# Designing a minibinder for a C_GCAxxG_C_C family protein

The target is a C_GCAxxG_C_C family protein from Chloroflexota.

Target sequence: MEKSLKAKKRFEETDFSCSQSVFSTLAPDLGMDEENALKIASAFGGGMSRHGEVCGAVTGALMSLGLEFGSASPDNEEKIRIASQKLMHQFKERNGSLLCRELLGYHLIVPEEREKAKESSVFNKVCPLLVKDATELAVKILNKS

Starting binder sequence: QPSERARRDRNNVRILARNYGITDPDFIDRAAAEYMRSDGDIAILDALIRAEFERRRRRRAAQ

Predicted structure:
């Protein structure tokens, strides 16, 4: 099964966030175990802890690119910067925004809006496709190297 | 804001239709109008897109 479909299925069939679904699907092949990937990604759900900022599917993909293209050396960041900018540009071009609140139209930090979002079909229909798209874009960038 | 909501609604239509390989602007505009008339009922939108997907599949099979 393609990674993008695995990530989408994981998001649909578990309580994992968008970021956990993307990162935990990609991380094992990139040298990080699934448990640690889930822990690290857990802060990024709902557009960074429900703040409606950068979509969790995007941050999960960026973390994955970090495992492949990142460096512990502060003066060796060109590969990760180029890969990250490409992912963010392509995701925004295809989906219209990087921001969770703009993609969904709900402020998830407000409990009543989070309840409305979870009861609406937009969360259940749109977010899985964003997870699939971000994972697909990340895989293409990872394979091109 | 009405224009912000309209942009978001059309964008949602585009994302959902793309999953079925449907990208033509004429269908997206028609589906967006129906979606907005339903006050953003995504189940109606999903039904419209699935029906269009099936119509195109049947047309290909009949050729």
């Amino acid at each position: 099964m393609e990674k993008s479909l695995k990530a989408k299925k994981r998001f649909e069939e578990t309580d994992f966030s968008c970021s956990q679904s993307v990162f935990s699907t990609l991380a094992p092949d990139l040298g990080m175990d699934e448990e640690n990937a889930l822990k690290i990604a857990s802060a990024f759900g709902g557009g960074m802890s429900r703040h409606g900022e950068v979509c969790g599917a995007v941050t999960g993909a960026l973390m994955s690119l970090g495992l492949e293209f990142g460096s512990a050396s502060p003066d060796n960041e060109e590969k990760i910067r180029i890969a990250s900018q490409k992912l963010m540009h392509q995701f925004k071009e295809r989906n219209g925004s990087l921001l969770c609140r703009e993609l969904l139209g709900y402020h998830l930090i407000v409990p009543e809006e989070r309840e409305k979002a979870k009861e609406s079909s937009v969360f259940n229909k749109v977010c899985p496709l964003l997870v699939k798209d971000a994972t697909e874009l990340a895989v293409k960038i990872l394979n091109k190297s | 804001q009405p224009s912000e909501r309209a942009r978001r609604d059309r964008n949602n239509v585009r994302i959902l239709a793309r999953n079925y390989g449907i990208t033509d602007p004429d269908f997206i505009d028609r589906a967006a109008a129906e979606y907005m008339r339903s006050d953003g009922d995504i189940a109606i939108l999903d039904a419209l897109i699935r029906a269009e997907f099936e119509r195109r599949r049947r047309r290909r099979a009949a050729q």

All structures and outcomes here are computed predictions, not measurements.

1. The binder's N12, in helix 1, rests against target V126. Is predicted binding preserved, improved or reduced following N12H? Improved. Histidine keeps that contact and adds a hydrogen bond to the backbone of target L103, probably because its ring offers both a packing surface and polar nitrogens. N12H enters the current lead.

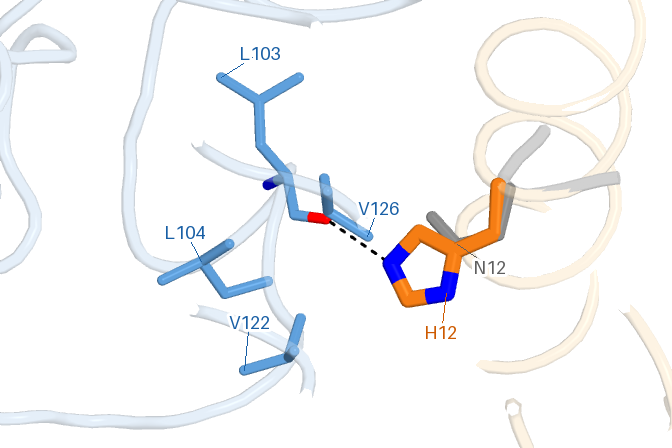
N12H near target L103, L104 and V126, with the old side chain gray, the new one orange and target residues blue. Throughout, dashed lines are the polar contacts of just the one model drawn; the description keeps to bonds found in a majority of the models.

2. In binder helix 3, I42 touches target K125, while I44 has no lasting target contact. Is I42A/I44L predicted to hurt binding? Yes, severely. The model cannot place this binder reliably, so the contacts offer no explanation and neither mutation can be singled out.

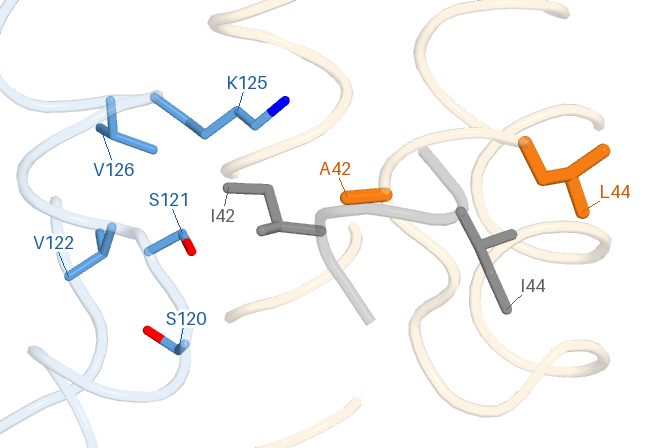
I42A/I44L near target S121, V122 and K125.

3. The binder's H12 engages target L103 and V126, and its L16 lies against target L129. Should H12G/L16M leave the target bound more firmly than the current lead does? No, far less firmly in the prediction, which yields no dependable complex. Glycine removes the ring and may destabilize the helix, though methionine could also contribute.

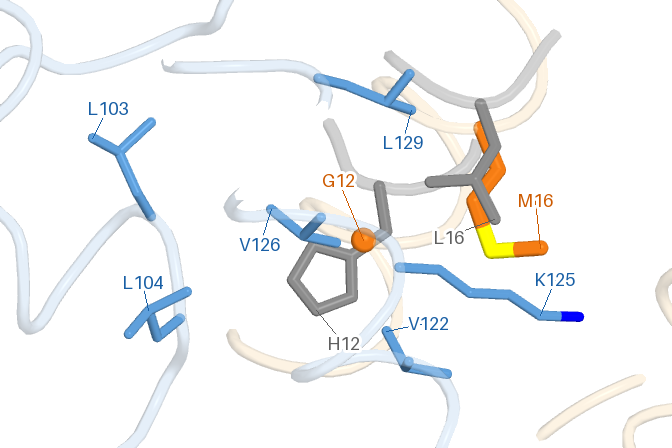
H12G/L16M near target L103, V126 and L129.

4. The binder's I15 contacts target N95, L129 and L130, and its I42 meets target K125. Does I15T/I42L render the binder less effective in the model? No, about equally effective. Threonine retains target L129 and hydrogen-bonds to N95 but loses L130, while leucine adds target V122. Gains and losses may cancel, and the current lead stays.

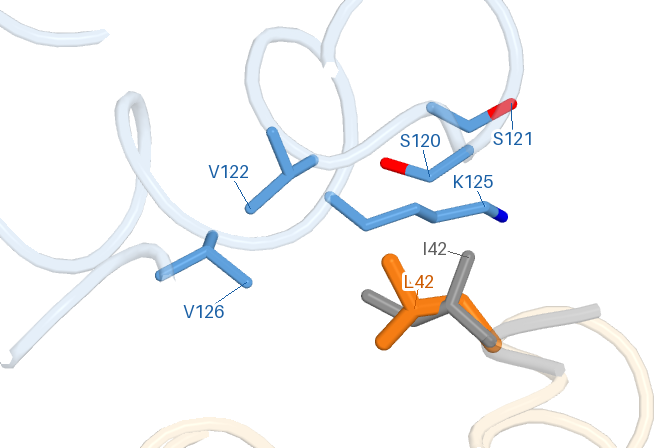
I42L near target V122 and K125.

5. In binder helix 1, R8 lies along target L104 and G105, and N11 grazes target N95 and G96. Is R8N/N11S predicted to bind better, worse or the same? Worse. The new asparagine and serine hydrogen-bond to the backbones of target E102 and N95, respectively. These bonds may not repay the packing lost with arginine's long side chain.

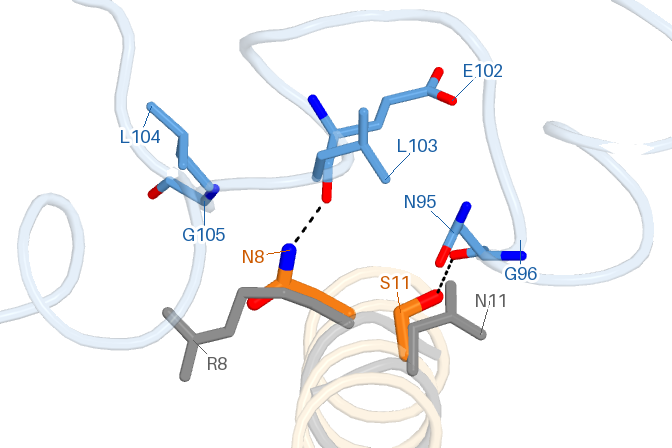
R8N/N11S near target N95, E102, L104 and G105.

6. The binder's R14 hydrogen-bonds to the backbones of target E93 and R94, while its A43, in helix 3, makes no regular contact. Is predicted binding preserved, improved or reduced following R14Q/A43N? Improved. Glutamine gives up those bonds, but asparagine gains one to target S121, and binder D46 settles against target K125. Firmer anchoring of helix 3, or less positive charge near target R94, could explain the gain. Both mutations join the current lead.

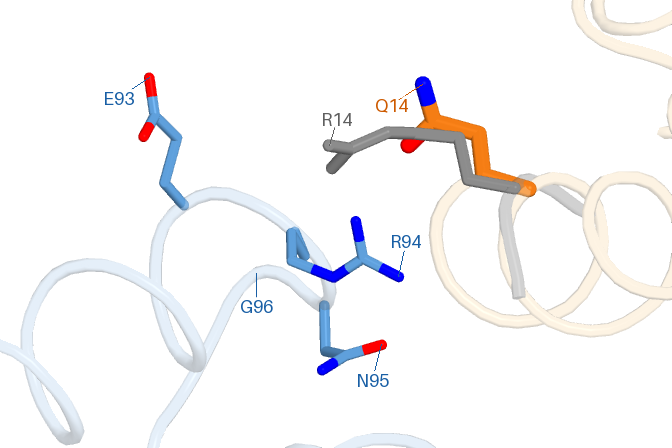
R14Q near target E93 and R94.

7. The binder's I15 touches target N95 and L129. Its R18 lies against target R94 despite their like charges, hydrogen-bonding to that residue's backbone and to target N95. Is I15D/R18W expected to hurt binding? Yes, badly, and no trustworthy arrangement emerges. A charge beside target L129 and the loss of arginine's hydrogen bonds are both plausible causes.

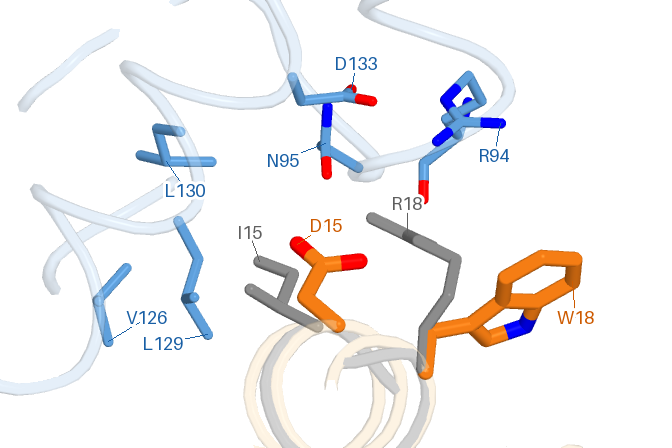
I15D/R18W, overlaid on the earlier design's pose, near target R94, N95 and L129.

8. R18K keeps the charge of the binder arginine that engages target R94 and N95. Does it leave the target bound more firmly in the model? No, much less firmly. Lysine still touches target R94 and forms a salt bridge with D133, but both hydrogen bonds disappear. The site apparently needs arginine's branched head, with its several hydrogen-bond donors, more than charge alone.

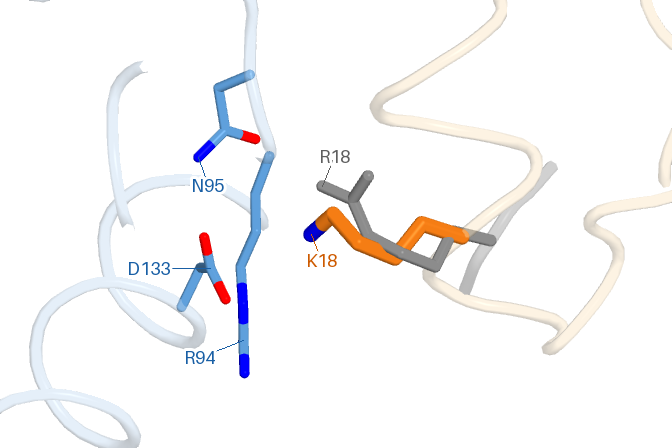
R18K near target R94, N95 and D133.

9. The binder's N11 only brushes target N95 and G96, and its L16 leans on target L129. Does N11Y/L16H render the binder less effective in the prediction? Yes, far less effective, with no reliable placement on the target. Tyrosine may be too bulky, or histidine too polar for a leucine neighbor.

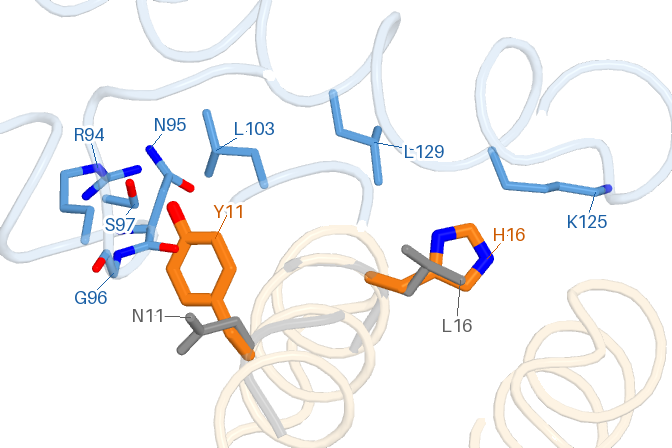
N11Y/L16H, overlaid on the earlier design's pose, near target N95, G96 and L129.

10. The binder's I15 and N19 both meet target L129, and I15 also touches target N95. Is I15L/N19W predicted to be better, worse or the same? Much worse. Leucine contacts target V126, L129 and L130, and tryptophan reaches target K8, L129 and K132. Meanwhile, binder R18 stops resting against target R94 and pairs with D133. The changed shapes may shift helix 1 unfavorably despite the added contacts.

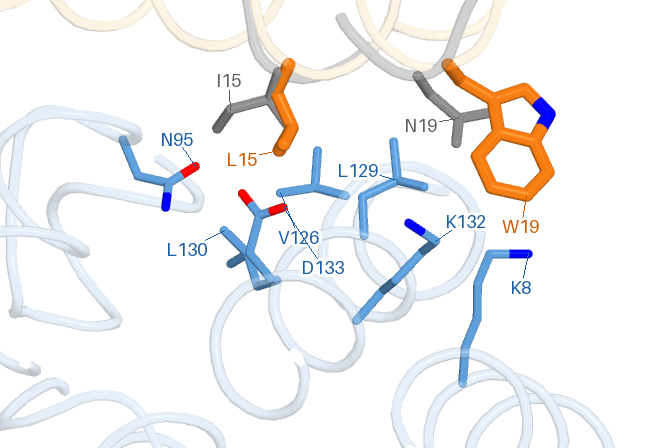
I15L/N19W near target K8, V126, L129 and K132.

11. The binder's L16 contacts target L129, and its I42 contacts target S121 and K125. Is predicted binding preserved, improved or reduced following L16I/I42A? Improved. Isoleucine keeps its partner, while alanine adds target V122 and a backbone-to-backbone hydrogen bond with S120. Binder R8 and H12 also gain contact with target L104. A smaller residue may let helix 3 sit closer, though neither mutation is isolated. The loss in step 2 thus probably involved I44L or the different background. Both mutations carry forward.

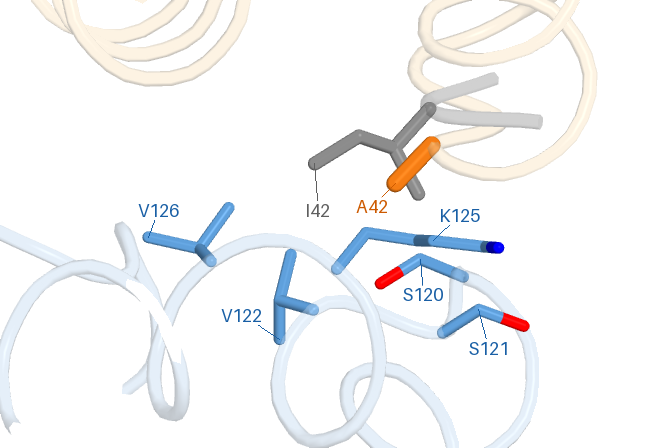
I42A near target S120, S121, V122 and K125.

12. The binder's N19 touches target L129 and hydrogen-bonds to K132, while I28, in binder helix 2, has no persistent target contact. Is N19A/I28L predicted to hurt binding? No, it is essentially neutral. Alanine still meets target L129, and L28 stays off the interface, so the bond to target K132 seems dispensable. The current lead is unchanged.

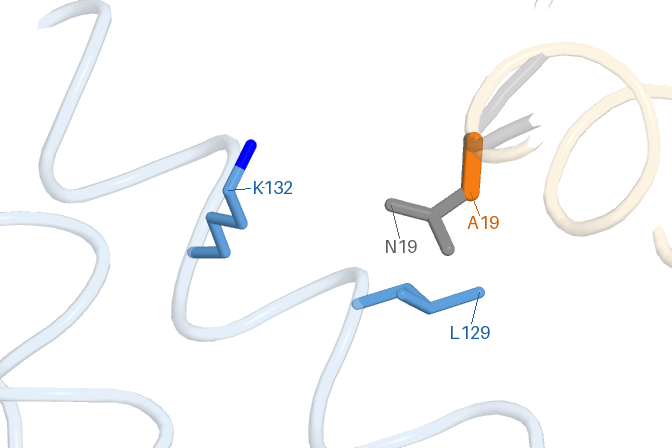
N19A near target L129 and K132.

13. The binder's N19 sits against target L129 and K132, and its loop residue D41 skims target S120. Should N19R/D41F hold the target more firmly than the current lead does? No, far less firmly by prediction, and the model finds no convincing complex. Arginine might repel target K132, or phenylalanine might disturb the binder's loop.

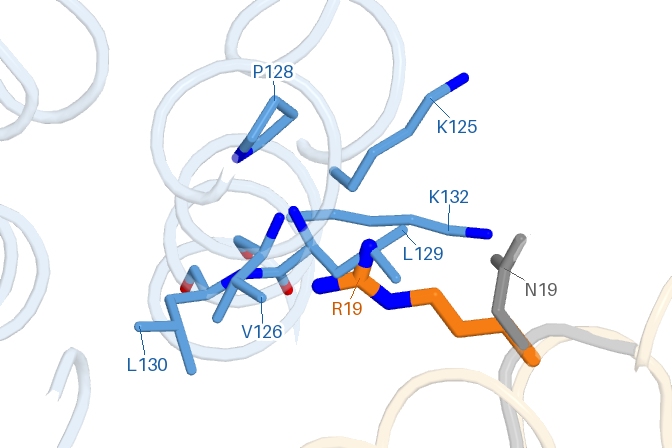
N19R, overlaid on the earlier design's pose, near target L129 and K132.

14. The binder's N11 has only glancing contact with target N95 and G96, as does its D41 with target S120. Does N11F/D41N render the binder less effective in the model? Yes, much less effective. Phenylalanine contacts target G96, S97 and E102, while N41 finds no stable partner. Binder R8 and R18 lose their hydrogen bonds to the backbones of target L104 and R94, suggesting that helix 1 is displaced.

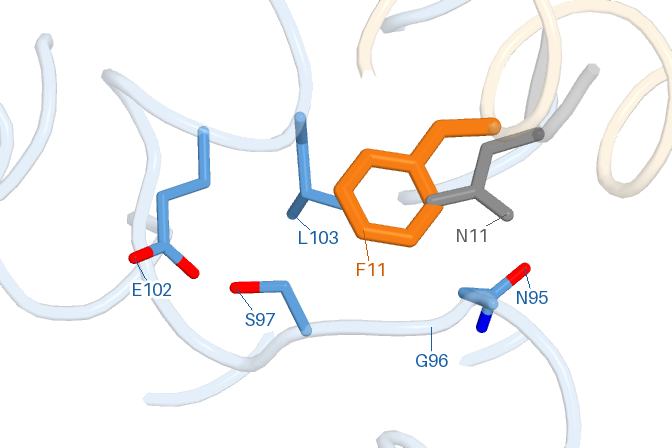
N11F near target G96, S97 and E102.

15. The binder's H12 bonds to the backbone of target L103 and touches L104 and V126, while its N19 engages target L129 and K132. Is H12Q/N19D predicted to be better, worse or the same? Worse. Glutamine bonds to the backbones of target L103 and L104, and aspartate forms a salt bridge with target K132. However, binder R8 loses its hold on target L104, and the ring's packing there is gone, which may outweigh the polar gains.

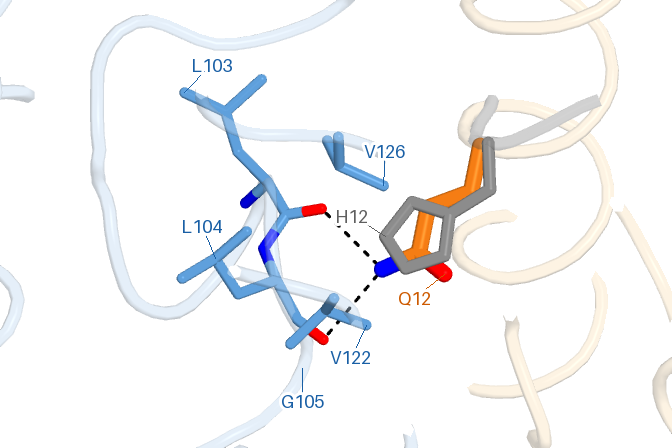
H12Q near target L103, L104 and V126.

16. N11F alone replaces the binder asparagine that grazes target N95 and G96. Is predicted binding preserved, improved or reduced? Greatly reduced. Phenylalanine again meets target G96, S97 and E102, and binder R8 and R18 lose the same backbone bonds as in step 14. N11F is therefore sufficient for a large loss without D41N, probably because the ring pushes helix 1 out of position.

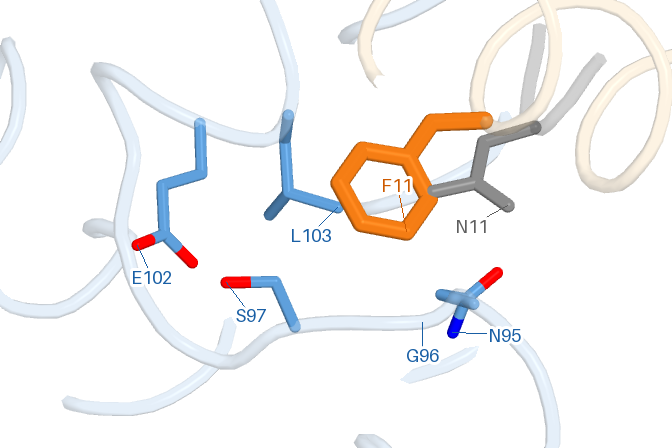
N11F near target N95, G96, S97 and E102.

The best design overall comes from step 11 and carries N12H/R14Q/L16I/I42A/A43N. Its interface is modelled with confidence, and it is predicted to bind far better than the starting design.

Final binder sequence: QPSERARRDRNHVQIIARNYGITDPDFIDRAAAEYMRSDGDANILDALIRAEFERRRRRRAAQ

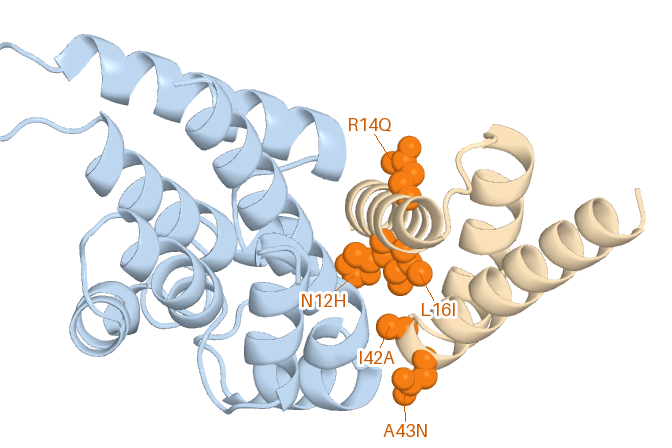
The final complex, with the target pale blue, the binder pale orange and side chains that differ from the start shown as orange spheres.

The predictions favor a binder whose helix 1 holds the target's backbone at several points: R8 at target L104, H12 at target L103 with its ring against V126, and R18 at target R94, with a further bond to N95. Branched nonpolar side chains at binder positions 15 and 16 suit target L129, although threonine at 15 is tolerated alongside I42L. Binder position 19 does well with a small residue, asparagine or alanine. In helix 3, the favored combination is a small A42 against target S120 to V122, a polar N43 bonding to target S121, and an acidic D46 paired with target K125.

The clearest things to avoid are phenylalanine at binder position 11 and lysine at 18. Tyrosine at 11, glycine or glutamine at 12, aspartate at 15, and tryptophan or arginine at 19 are also suspect, though each appears only with a second mutation. Added bulk or a new salt bridge tends to lower predicted binding when it comes with the loss of helix 1's existing contacts.